# Designing a minibinder against a Ferrimonas thioredoxin family protein

The target is a thioredoxin family protein from Ferrimonas.

Target sequence: MKAWRYLLAAGLLWLPVLGAAEEAEAPQLLGYEHKNLRSGEVTDLTALKGKPVAMMFFEPDCSWCIKQARLFAGLQEQCQQQFSTVLLGVHGKQIALKRTLFDLGVKLPAYQASKALLHDMGGIPATPIMLITDEQGRYRRYFRGMTEQEQLTPLLCG

Starting binder: QPPVPPFNAASRRRRRVLRRRFQEAAARNGEEGAAREFTDEELDEFEALSILWGLWERQRRRAR

The predicted pose of the binder on its target:
């Protein structure tokens, strides 16, 4: 029972107690700057605000990531581009990520995930992982692993 | 299918509960032993909550 005596004084330690979570805004996901794997330019993703964004994390030689990215590309066409998909490469050098992009065969925007985003997420434990935004670029949903069209359509196409 | 942690106070409390459970189990049996006391669903939930609330906390610290 003595293990939490120091928690009494922690009333000032770090206080995420503000209750702001219900009233505060969810994390903004589009403000991180990433290096574009095709052009080499460094940009954020704020130009994508206005509709939902599917942020899909991938790594070199990830076959499930290839399948998932192709599903997103097809769904975008079915939904008349009512959402955007962005690919964020992790766990590999740019040349290996570019090779995986070549194997994908889709023309989705693709970036090397910024260190700032990966730090704020605490790392990427598996791929694919998807973060889905609302129209303002704020966190809405999280998916781990291959996720089927039936789960994605209500979020992205409706 | 994977749980979808909502951005609200209940999911924040849920993360603290799972974190505390993990810490207590790790004190008994180490981290590997602690993970075995969780179902795969609980570990996936804890991962998702940790990503969400980690993003929120770290953005707030840096965003000024």
């Amino acid at each position: 029972m003595k293990a939490w005596r120091y928690l009494l004084a922690a009333g000032l330690l770090w206080l995420p107690v503000l209750g702001a979570a219900e009233e505060a805004e969810a994390p903004q996901l589009l403000g991180y700057e990433h290096k574009n794997l095709r052009s080499g330019e460094v940009t954020d993703l704020t130009a994508l605000k206005g509709k939902p964004v599917a942020m899909m994390f991938f790594e070199p030689d990830c076959s499930w990531c290839i399948k998932q990215a192709r599903l997103f590309a097809g769904l975008q066409e079915q939904c008349q581009q009512q959402f955007s998909t962005v690919l964020l490469g992790v766990h590999g050098k740019q040349i290996a990520l570019k090779r995986t992009l070549f194997d994908l065969g889709v023309k989705l925007p693709a970036y090397q995930a910024s260190k700032a985003l990966l730090h704020d997420m605490g790392g990427i434990p598996a791929t694919p992982i998807m973060l889905i935004t609302d129209e303002q670029g704020r966190y809405r949903r999280y998916f781990r692993g291959m996720t089927e069209q039936e789960q994605l359509t209500p979020l992205l196409c409706g | 299918q994977p749980p979808v942690p909502p951005f609200n106070a209940a999911s924040r409390r849920r993360r603290r509960v799972l974190r505390r459970r993990f810490q207590e189990a790790a004190a008994r049996n180490g981290e590997e032993g602690a993970a075995r006391e969780f179902t795969d669903e609980e570990l996936d939930e804890f991962e998702a909550l940790s990503i969400l609330w980690g993003l929120w906390e770290r953005q707030r610290r840096r965003a000024r």

All structures here are computed, and every verdict on binding comes from a prediction about the interface, not from a measurement.

## The binder's N-terminal loop and third helix

The first mutant combines V4F and R58L. Loop residue V4 rests on target R141, while R58, in the third helix, touches target H119 and D120 and hydrogen-bonds to the D120 backbone. The modelled interface deteriorates sharply, with no reliable placement of the binder. Leucine cannot make that side-chain bond and phenylalanine may crowd the loop, so either could be responsible.

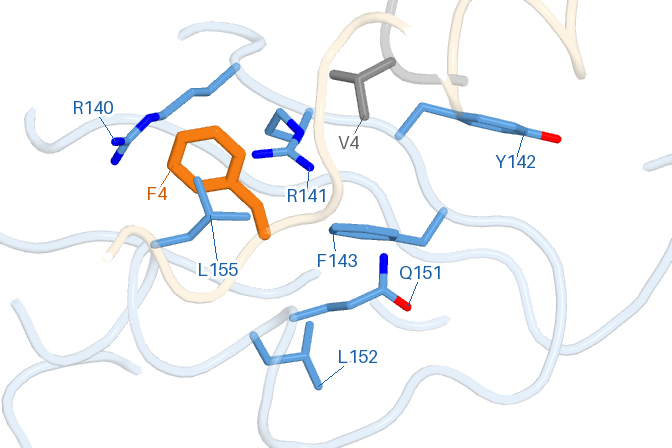
V4F overlaid on the parent's pose near target R141 and F143, with the old side chain gray, the new one orange and target residues blue. Here and below, any dashes link polar atoms that lie close in one sampled model; the text follows the consensus of the predictions, so the two can differ.

I51E comes with R62Y. I51 nestles against target M121, P125 and Y142, and R62 forms a salt bridge with target D120. The predicted loss is large, and the docking becomes uncertain. A charge on a hydrophobic patch is probably costly, though the salt bridge is sacrificed too.

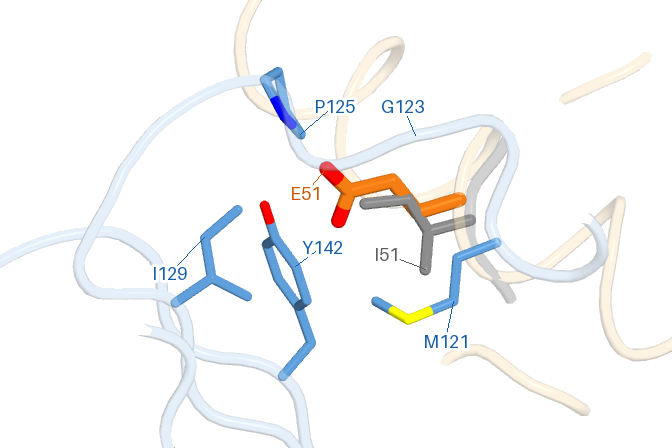
I51E overlaid on the parent's pose beside target M121, P125 and Y142.

## Around target R144

E47W replaces a third-helix glutamate that lies against target P125, hydrogen-bonds to Y142 and pairs with the charge of R144. This mutant ranks worse. The binder shifts and the tryptophan keeps only P125, suggesting that bulk cannot stand in for the polar bonds.

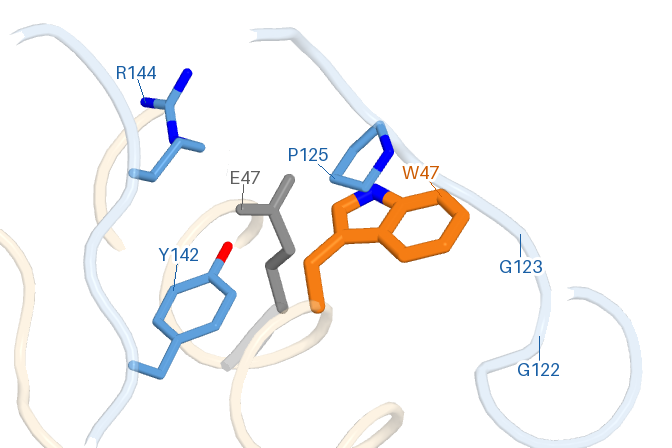
E47W with target P125, Y142 and R144.

E47H puts a smaller, more polar ring at the same site. By the model, it is less likely to bind than the parent. Histidine only grazes target P125, and the missing bonds to Y142 and R144 again offer an explanation.

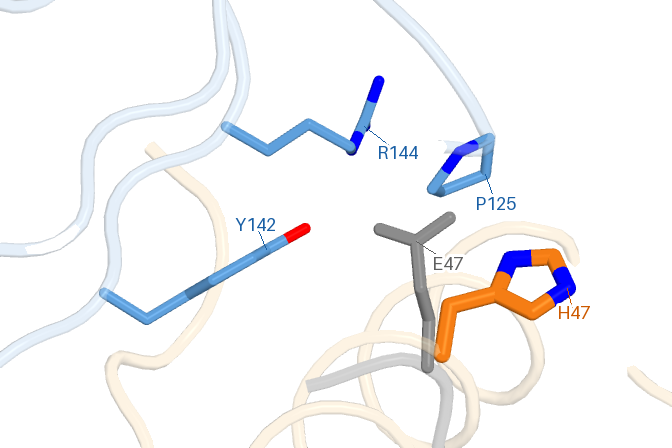
E47H with target P125, Y142 and R144.

## Along target P27 and its neighbours

E24D changes a first-helix residue with no lasting target contact, and L52F changes a third-helix leucine lying on target P27 and Y139. Together they rank far worse. F52 additionally reaches target A26, but the binder moves: its F7 leaves target E25 and P27, and its P5 loses a backbone hydrogen bond to Y139. The larger ring may displace the loop, although E24D cannot be excluded.

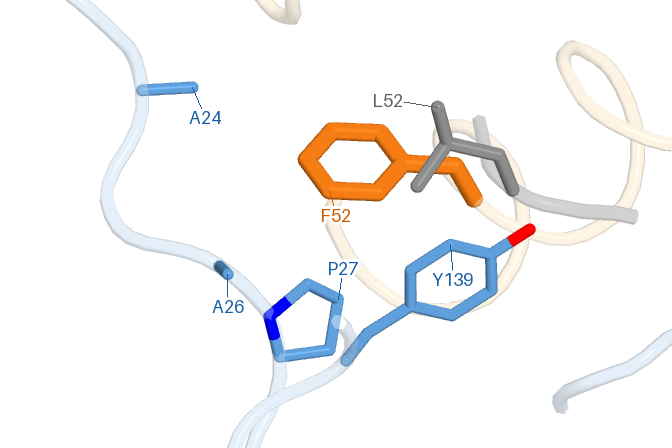
L52F among target A24, A26, P27 and Y139.

W56P swaps out a tryptophan that leans on target P27. A large predicted loss follows, and the model finds no convincing arrangement. Proline lacks the backbone NH that a helix needs, so it probably distorts the third helix as well as removing the ring.

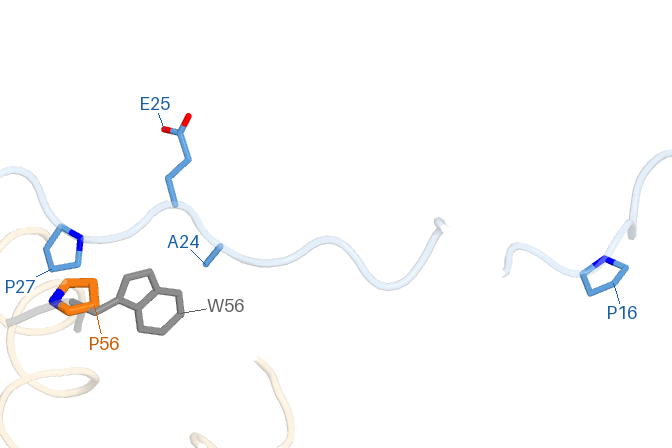
W56P near target E25 and P27.

Q1V and F7L both alter the loop, where Q1 brushes target Q151 and F7 covers target E25, A26 and P27. The modelled interface deteriorates. V1 makes no steady contact, L7 sits on target A24 and A26, and the shifted binder loses the contact of its W56 with P27. Leucine may fill this space less well, but it is not tested alone.

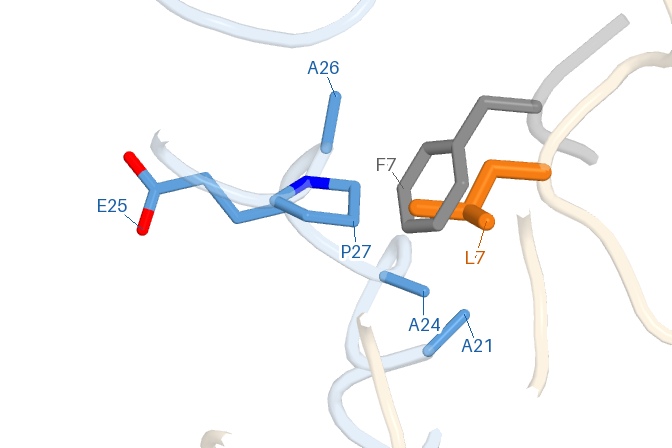
F7L beside target A24, E25, A26 and P27.

R58S removes the arginine bonded to the target D120 backbone. Its partner, Q59V, removes a glutamine that touches target P27 and hydrogen-bonds to Y32 and the Q28 backbone. The mutant is much less likely to bind, by the model, and has no dependable pose. Serine is probably too short and valine cannot make those side-chain bonds.

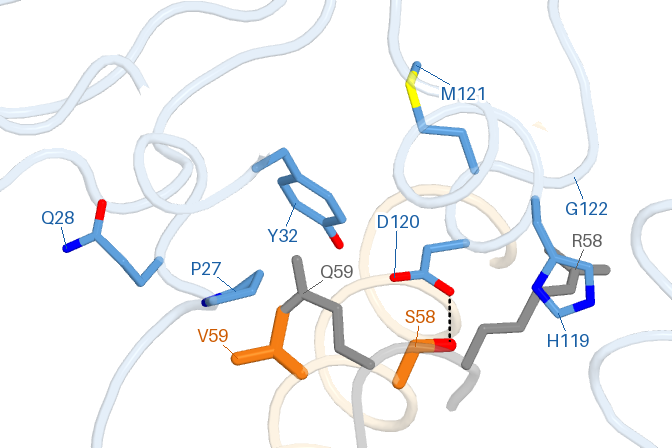
R58S and Q59V with target P27, Q28, Y32, H119 and D120.

## Polar contacts and the edges of the interface

E47R and Q59N change the residues bonded to target R144 and Y32, respectively. The result is a predicted loss. N59 preserves the glutamine's contacts, whereas R47 brings a positive charge close to R144. That repulsion is the likelier cause, consistent with the other mutants lacking the glutamate.

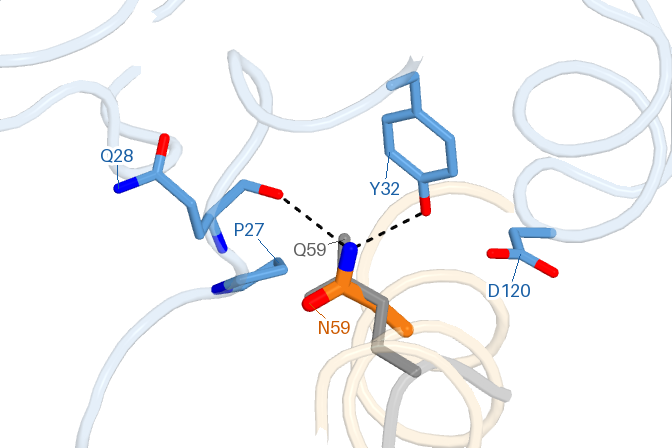
Q59N with target P27, Q28, Y32 and D120.

P6G changes a loop proline with no steady hold on the target. The ranking is essentially unchanged, and the parent stays. Glycine makes no lasting contact either, and new contacts from binder F7 and W56 to target A24 bring no evident benefit.

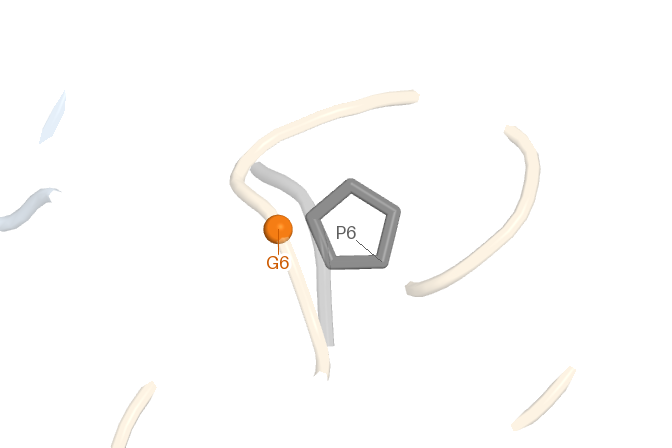
P6G, with no target residue close enough to draw.

E47T tries a short, uncharged side chain in place of the glutamate bonded to target Y142 and R144. It ranks worse. Threonine touches P125 and Y142 in a shifted pose but makes neither polar bond. Together, the variants suggest that this position needs both reach and negative charge.

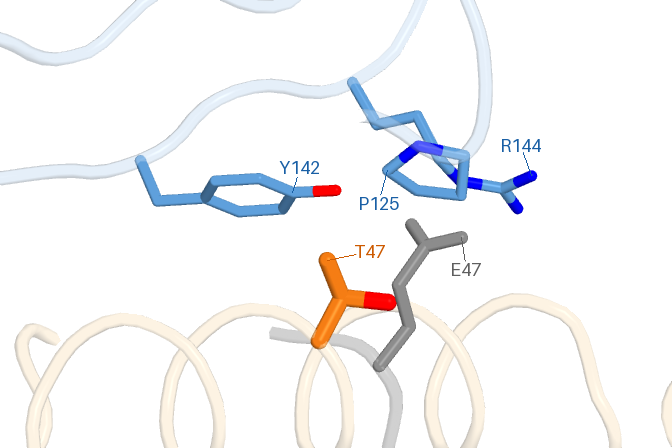
E47T with target P125, Y142 and R144.

G54E adds a side chain where the third helix just skims target D120. The modelled interface deteriorates. E54 itself makes little contact, while binder R58 switches its hydrogen bond from the D120 backbone to that of H119, and binder L55 and W56 lose target L29 and P27, respectively. An acid beside D120 may unsettle this stretch.

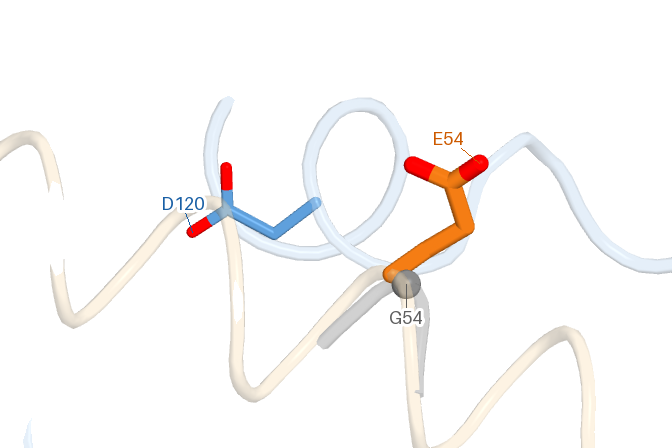
G54E beside target D120.

R12M alters a first-helix arginine with no persistent target contact, while Q59M removes the amide bonded to target Q28 and Y32. The predicted loss is severe, leaving the binder's position uncertain. Methionine, like valine, cannot reproduce the bonds that asparagine keeps at 59, though R12M may contribute.

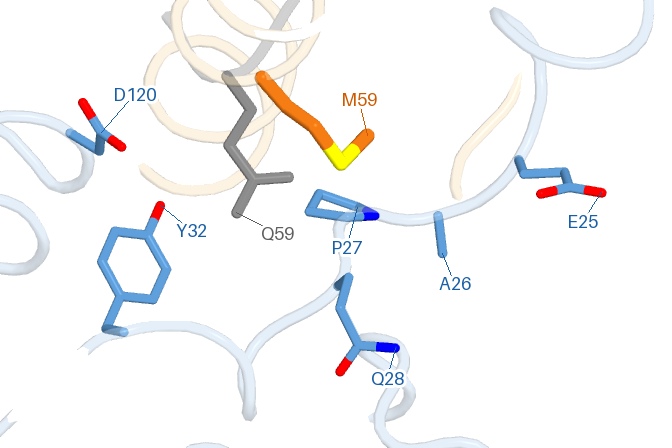
Q59M near target P27, Q28 and Y32.

## Target R144 and the face of the third helix

D44L replaces a third-helix aspartate that forms a salt bridge with target R144. The modelled interface improves, and this mutant becomes the parent. L44 now lies against R144, and the loop's contacts rearrange: binder F7 gains target Y139, V4 eases off R141, and P5 loses its bond to Y139. With binder E47 already supplying a countercharge, covering the arginine's hydrocarbon portion may be worth more than another acid. Leucine also suits helices better than aspartate.

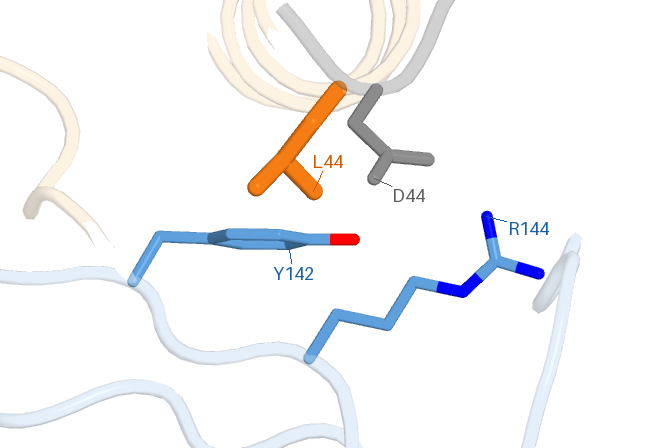
D44L beside target Y142 and R144.

On this parent, V4P is paired with L55A. V4 only brushes target Y139, R141 and Y142, whereas L55 contacts target P27, Y32, D120 and M121 and shares a backbone hydrogen bond with D120. The mutant ranks far worse. P4 rests on R141, and A55 keeps the backbone bond but no longer reaches Y32 or M121. Lost hydrophobic packing is a plausible cause, though the proline could also matter.

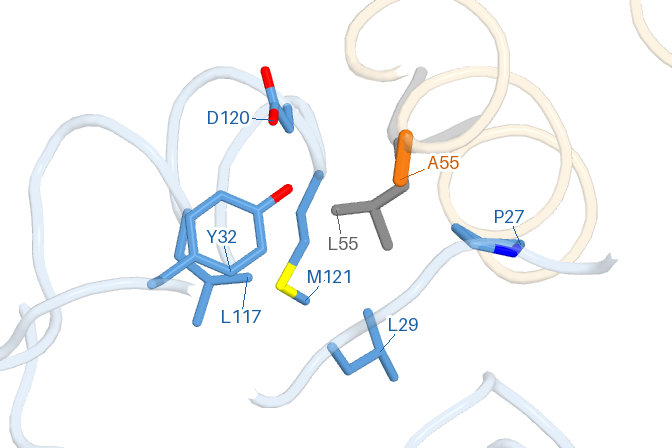
L55A among target P27, Y32, D120 and M121.

R12K comes with A48N. In this parent R12 hydrogen-bonds to the target E23 backbone, and A48 sits against target Y142. By the model, binding becomes less likely. K12 has no steady contact, while N48 hydrogen-bonds to target Y139, R141 and Y142. However, the binder shifts, pulling its L44 off R144 and its E47 off P125. The new bonds apparently fail to offset what the pair of substitutions disrupts.

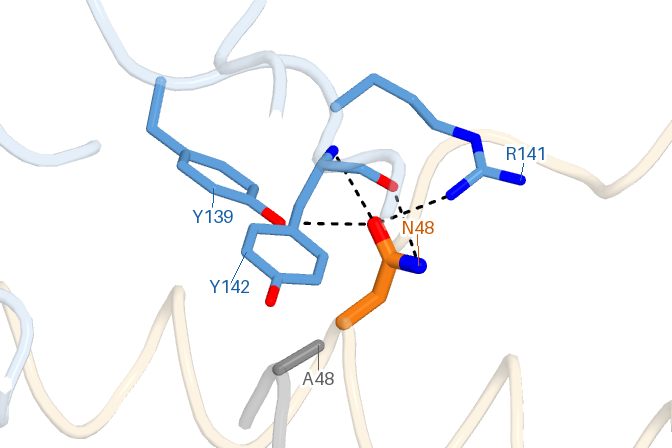
A48N with target Y139, R141 and Y142.

## The loop beside target Y139 to F143

P6G returns, now with R19H in the first helix. Neither original residue has a lasting target contact. This time there is a predicted gain, and both substitutions join D44L in the parent. H19 makes no steady contact and G6 only skims target Y139, R140 and R141, but in the shifted pose binder P2 meets target F143 and the V4 backbone bonds to Y139. A more flexible loop may settle better here. Still, P6G alone was neutral on the earlier parent, so neither substitution can claim the credit.

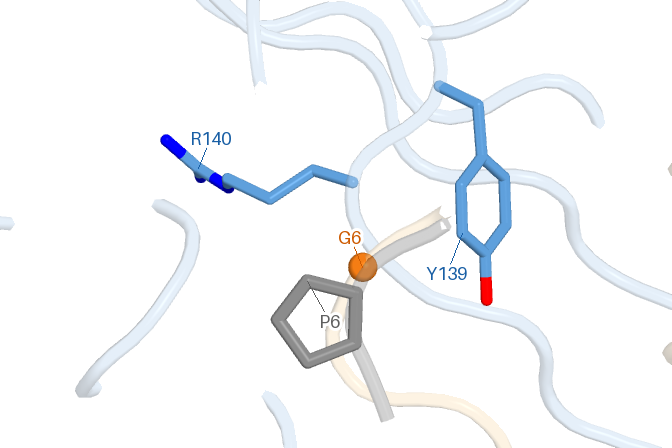
P6G near target Y139 and R140.

P5E changes a proline resting on target R141, and R13A a first-helix residue with no steady target contact. The prediction holds about level, so neither is kept. E5 lies on R141 without forming a salt bridge. A new backbone bond from binder G6 to target R140 may balance the lost contacts of binder P2 with F143 and F7 with Y139.

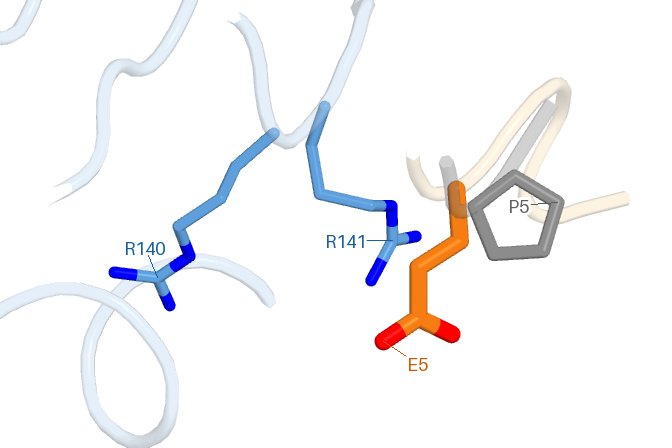
P5E beside target R140 and R141.

## What this target wants from a binder

The best design carries P6G, R19H and D44L. It ranks far better than the start, and its interface is predicted with confidence.

Final binder: QPPVPGFNAASRRRRRVLHRRFQEAAARNGEEGAAREFTDEELLEFEALSILWGLWERQRRRAR

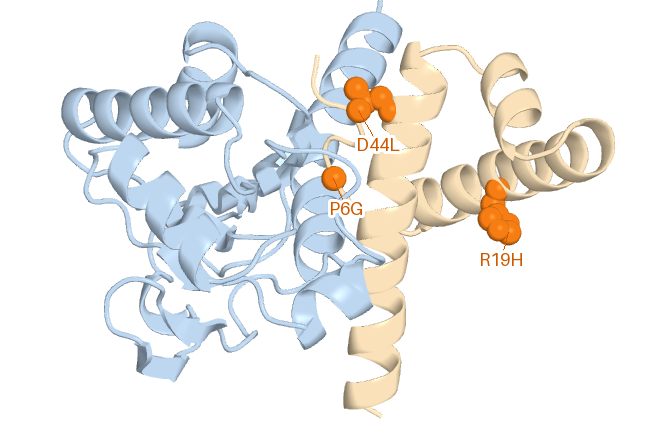
The final complex, with the target pale blue, the binder pale orange and side chains that differ from the start as orange spheres.

The predictions favor an intact third helix with a hydrophobic face: I51 on target M121, P125 and Y142, L52 on Y139, and L55 between P27, Y32 and M121, with a small A48 against Y142. At target R144 they favor a division of labour, with binder E47 supplying the charge and L44 the packing. Further along, they favor an amide at binder position 59 for target Q28 and Y32, and arginines at 58 and 62 around target D120.

The binder's loop adds contacts along target Y139 to F143, with an aromatic F7 on P27 and Y139, and its first helix reaches target E25 through A9 and R12.

The clearest things to avoid, each tested alone, are replacing E47, adding an acid at 54 and putting proline at 56. Charge at 51, extra bulk at 48 or 52, smaller side chains at 7 or 55, and removing the polar groups at 58, 59 or 62 also look unfavorable in the predictions, but that evidence comes only from paired substitutions.